Scientist: What surface does the binder cover on our target, the exodeoxyribonuclease VII small subunit from Piscirickettsiaceae?

Colleague: A long, mostly helical face, where leucines, valines and tyrosines lie among charged side chains. The structures and binding outcomes we discuss are all computed rather than measured.

Scientist: Here is the target sequence: MNQSTSYKENYDKLRQIAERLDQPDELDIDELVPLVDEAAQAYQACKKRIEAVEKALNAKLDQLEPNDHD

And the starting design, a 90-residue minibinder: MIERIVAKIYVQAMVLQALKEFHKALLRIIDQLEESLDSSDSEEIKPLRSQLKKIRKILDAVWKAAKSGKDSGKIEELYEAVLRFLKELI

Each mutant is compared with the baseline, the best design so far. Is I90L in the binder harmful or helpful?

Colleague: Very harmful, the predictions say. I90, at the binder's tip, rests against target L57, K60 and L61. Leucine is equally greasy but branches farther from the backbone, so shape may matter here. The mutant has no reliable pose in which to check that.

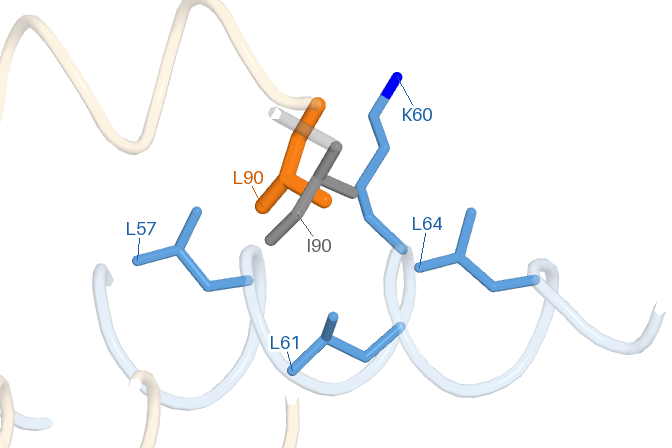
I90L beside target L57, K60, L61 and L64, with the old side chain gray, the new one orange and target residues blue. In every panel, a dashed line is a polar contact in that particular model; the discussion ignores those that don't recur across predictions.

Scientist: Is the E21L mutant predicted to bind less well than the baseline?

Colleague: Yes, weaker binding is predicted. E21, on the binder's first helix, only grazes target Y43 and I50, and leucine's placement is uncertain. Such light contacts don't explain the loss, though a polar group may suit this edge of the interface.

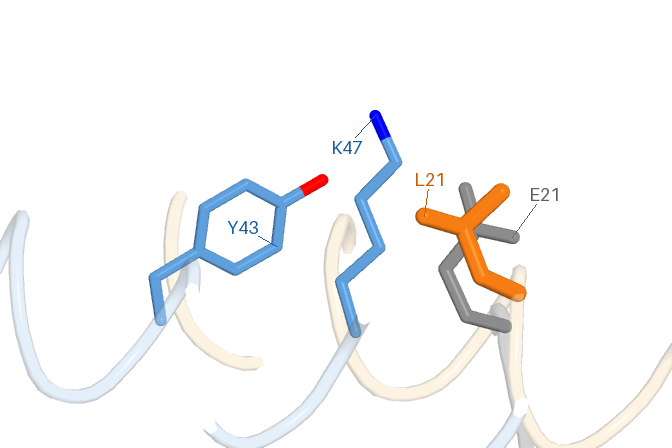
E21L laid onto the baseline pose, with target Y43 and K47.

Scientist: Describe the change in predicted affinity from A7P.

Colleague: It falls steeply, and the complex can't be modelled with confidence. Binder A7 lightly touches target L21 and V36. Proline lacks the backbone NH that a helix needs for hydrogen bonding, so it probably distorts the first helix.

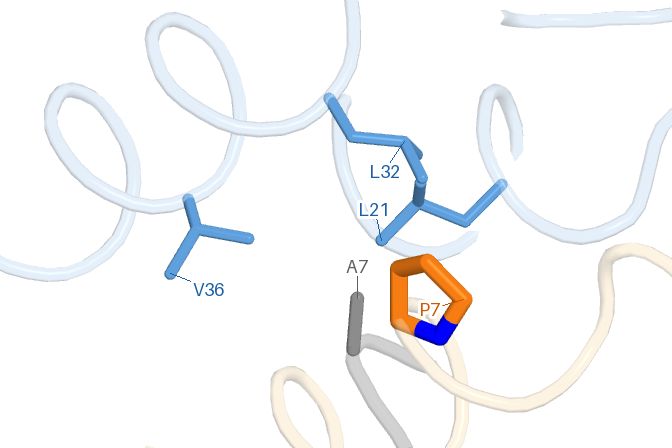
A7P laid onto the baseline pose, with target L21, L32 and V36.

Scientist: Is binding preserved in the F22A mutant?

Colleague: No, predicted binding is greatly reduced. The ring of F22, midway along the first helix, lies against target Y7 and I50. No dependable pose emerges with alanine, but a methyl group is presumably too small to bridge those two residues.

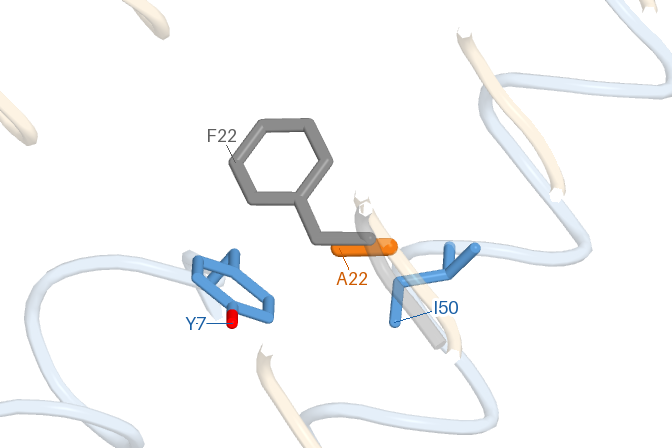
F22A with target Y7 and I50.

Scientist: Does M14L/A25S/L83N hurt or help?

Colleague: It is predicted to hurt. In the baseline's first helix, M14 nestles against target A39, A40 and Y43, while A25 skims target I50 and E54. L83, on the third helix, meets target V53. The edits reshape one nonpolar side chain and make two others polar, but with the pose unresolved, I can't apportion blame.

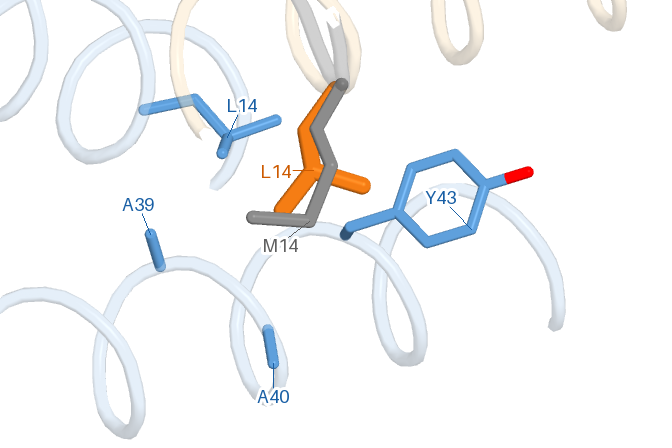
M14L with target L14, A39, A40 and Y43.

Scientist: Is E80K expected to bind less well than the baseline?

Colleague: Yes, weaker binding is expected. E80, on the third helix, brushes target Y7 and K8. With lysine, the binder adopts a different pose and this position keeps no lasting contact. Repulsion from target K8 is conceivable, but the original contact is too faint to settle the cause.

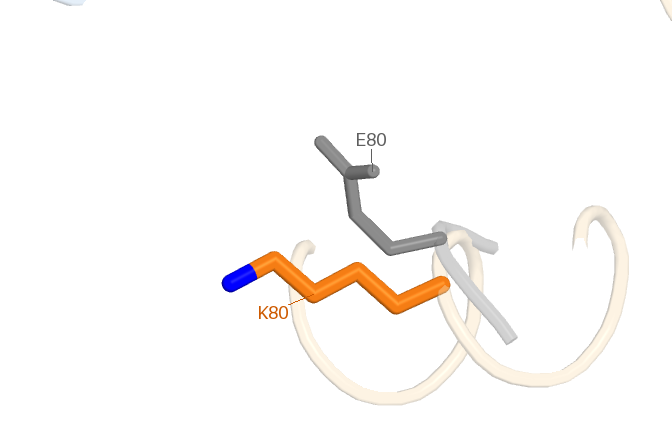
E80K with the old binder laid onto the new pose, where no target residue is close enough to draw.

Scientist: What happens to predicted affinity with R4P?

Colleague: It drops sharply. R4, near the start of the first helix, hydrogen-bonds to the backbone of target R20, L21, Q23 and D25. It also forms a salt bridge with target D25 and leans on L21, L27 and L32, though it sits near the like charge of R20. Proline can't supply those polar bonds, which may be why this particular mutant finds no settled pose.

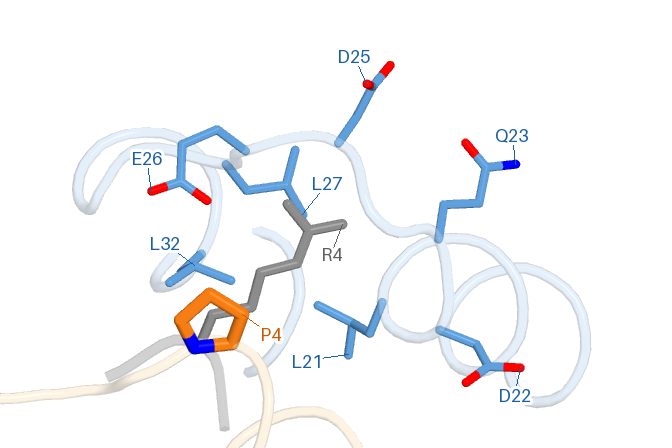
R4P with target L21, D22, Q23, D25, L27 and L32.

Scientist: Does binding survive D38R/G73E/E80M?

Colleague: It is predicted to be much reduced. Binder D38 has no persistent target contact, while on the third helix G73 grazes target R15 and E80 grazes target Y7 and K8. The edits change charge at all three sites and add bulk at the glycine. The sparse old contacts and uncertain new pose leave the loss unexplained.

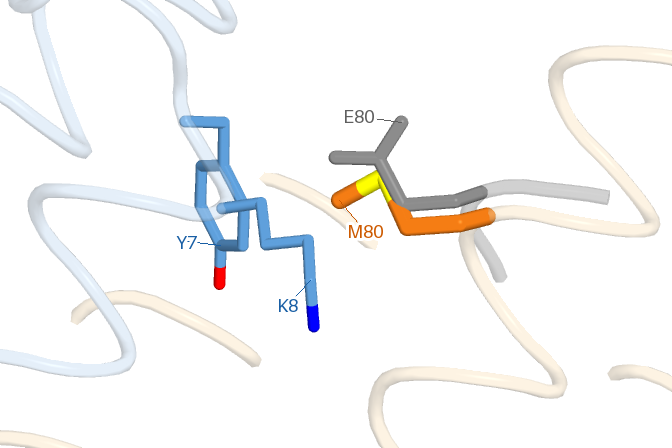
E80M laid onto the baseline pose, with target Y7 and K8.

Scientist: Is Q32P/E76V/I90K harmful or helpful?

Colleague: Very harmful, by prediction, with no trustworthy pose. Binder Q32 just reaches target N58 and L61, and proline there could kink the first helix. Binder E76 lies against target Y7, K8 and Y11, making a salt bridge to K8 that valine can't. I90K brings a positive charge toward target K60 and its neighboring leucines. Any of these could contribute.

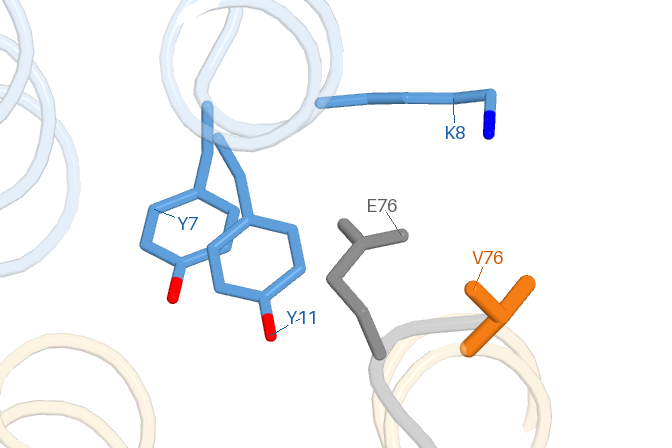
E76V laid onto the baseline pose, with target Y7, K8 and Y11.

Scientist: Is weaker binding predicted for R4P/S72L/I90L?

Colleague: Yes, far weaker binding is predicted. Besides giving up the R4 network and reshaping the binder's tip, this mutant removes the hydroxyl with which S72, on the third helix, hydrogen-bonds to target Y11. Its new contacts can't be established. R4P and I90L each fare badly alone, so this says little about S72L.

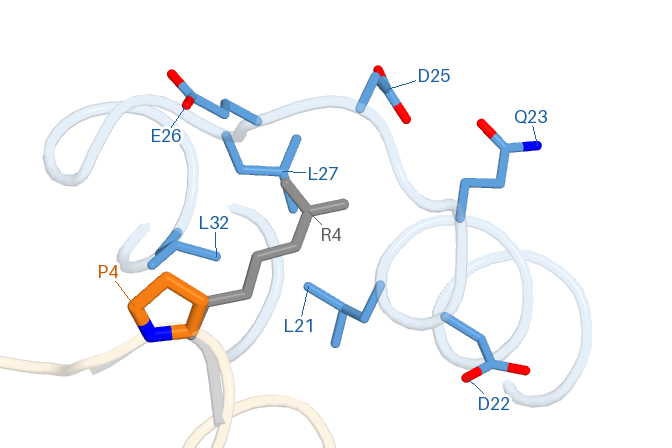
R4P with target L21, D22, Q23, D25, L27 and L32.

Scientist: Describe how predicted affinity changes with V15A/L19K/E80D.

Colleague: It falls. Binder V15 fits against target Y11, L14 and R15, and binder L19 also covers Y11. Alanine shrinks one nonpolar contact, lysine brings charge to the other, and aspartate shortens the peripheral E80. Poorer packing around target Y11 is plausible, but the pose is uncertain and the edits aren't separated.

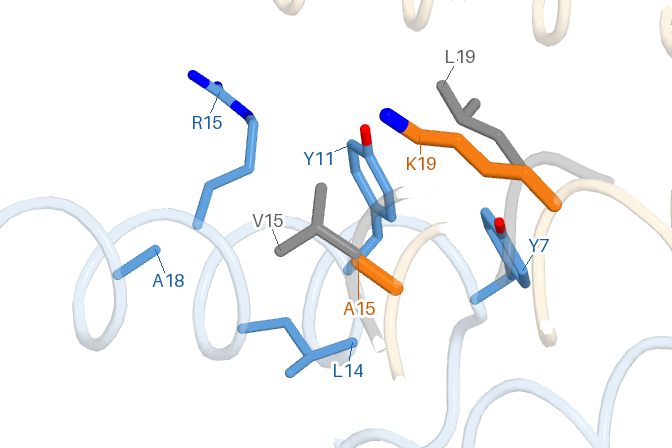
V15A and L19K laid onto the baseline pose, with target Y7, Y11, L14, R15 and A18.

Scientist: Is binding preserved with S72L alone?

Colleague: No, it's predicted to be reduced. Leucine is bulkier than serine and can't hydrogen-bond to target Y11 through its side chain. That may be a cost in this baseline, though the mutant isn't placed firmly enough to tell.

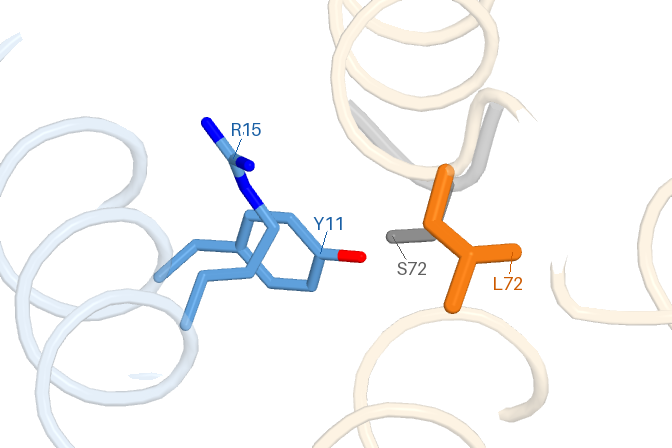
S72L with target Y11 and R15.

Scientist: Is I90R a help or a harm?

Colleague: A harm, in predicted terms, and again without a clear pose. Arginine offers a long, charged side chain where isoleucine meets target L57, K60 and L61. Since leucine also loses here, charge can't be the whole explanation. Isoleucine's compact shape seems to suit the site.

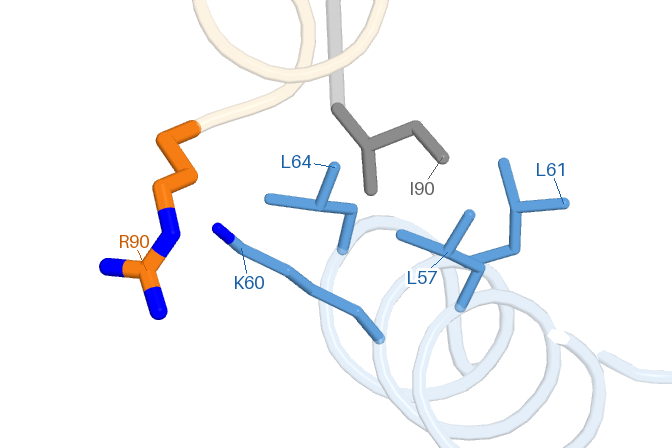
I90R laid onto the baseline pose, with target L57, K60, L61 and L64.

Scientist: Is R4P/Q32R/S72L expected to bind less well than the baseline?

Colleague: No, far better binding is expected, and it becomes the new baseline. Where binder Q32 hardly reached target N58 and L61, R32 hydrogen-bonds to N58, lies along L61 and forms a salt bridge with target D62. Binder P4 keeps only the contact with target L32, and binder L72 brushes target Y11 and R15 without the old hydrogen bond. Elsewhere, binder V15 gains a backbone hydrogen bond to target Y11, and binder E21 now rests on target K47.

Scientist: How does that square with R4P and S72L each losing alone?

Colleague: Their effects evidently depend on context. Arginine's reach and charge suit target D62 and might anchor that end of the helix, while proline is generally easier to accommodate in a helix's opening turn. But Q32R never appears alone, so the credit belongs to the combination.

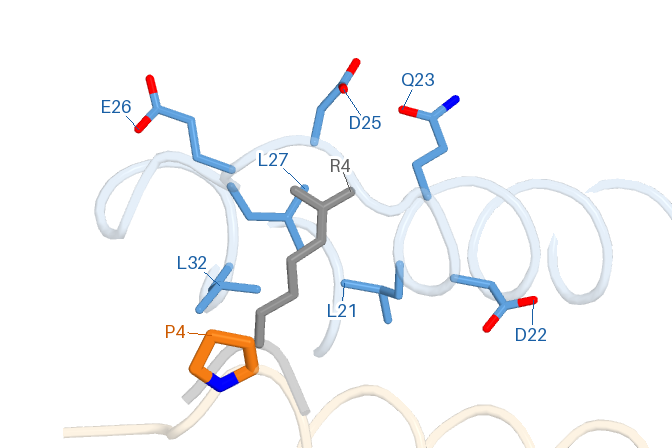
R4P with target L21, D22, Q23, D25, L27 and L32.

Scientist: How does predicted affinity respond to S36I?

Colleague: It rises, and this mutant becomes the baseline. S36, about a turn beyond binder R32, only skims target E65. Isoleucine sits against both target L61 and E65, probably covering nonpolar surface that serine leaves open. Binder I29 also gains contact with target L61, binder V11 meets target V36, and binder R32 adds a hydrogen bond to the backbone of target N58.

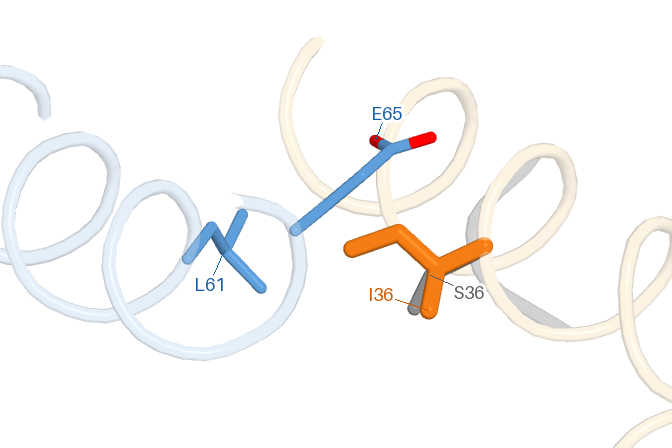
S36I with target L61 and E65.

Scientist: Is binding maintained in V15N/L19F/F22Q?

Colleague: No, it's predicted to be greatly reduced, and the baseline stays. Binder V15 and L19 flank target Y11, with backbone hydrogen bonds to target Y11 and Y7 respectively, while binder F22 spans target Y7 and I50. Two nonpolar side chains turn polar and the third grows bulkier. That probably disrupts packing around the tyrosines, but there's no convincing pose, and no single edit can be blamed.

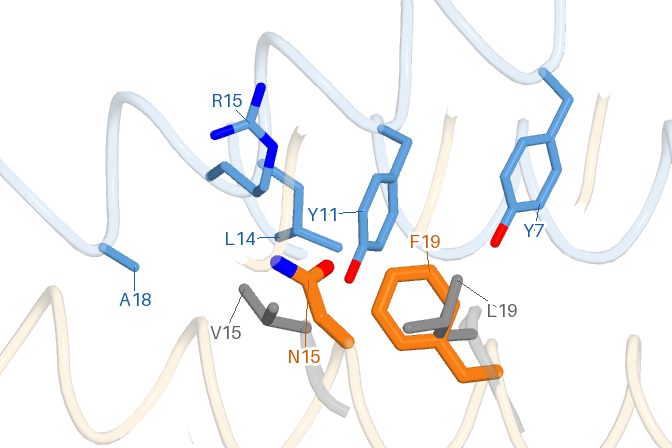
V15N and L19F laid onto the baseline pose, with target Y7, Y11, L14, R15 and A18.

Scientist: Which design is best overall?

Colleague: The one carrying R4P/Q32R/S36I/S72L. It has a confidently modelled interface and is predicted to bind far better than the start.

Its sequence is: MIEPIVAKIYVQAMVLQALKEFHKALLRIIDRLEEILDSSDSEEIKPLRSQLKKIRKILDAVWKAAKSGKDLGKIEELYEAVLRFLKELI

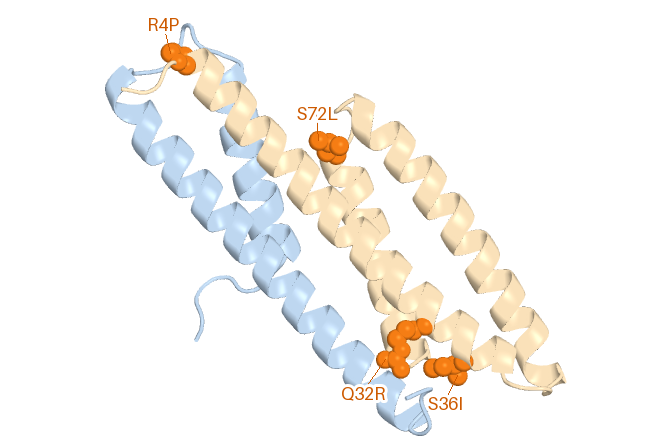
The whole final complex, with the target pale blue, the binder pale orange and side chains that differ from the start as orange spheres.

Scientist: So what does this target want from a binder?

Colleague: The predictions favor a nonpolar stripe along the binder's first helix, with V11, M14, V15, L19 and F22 covering target Y7, Y11, L14, L21, A39, Y43 and I50. Single edits support a large ring at binder position 22, and isoleucine at 36 and 90, both meeting target L61. Binder I29 and L83 add further nonpolar contacts.

Around that stripe, the favored design pairs opposite charges: binder K8 with target D22, R28 with target E54, R32 with target D62, and E77 with target K8. The predictions also prefer glutamate to leucine at binder position 21, and to lysine at 80.

They argue against proline inside the first helix, and against shrinking the stripe's side chains or making them polar, though much of that evidence comes from combined edits. Avoid R4P or S72L on its own, since the predictions favor them only together with Q32R.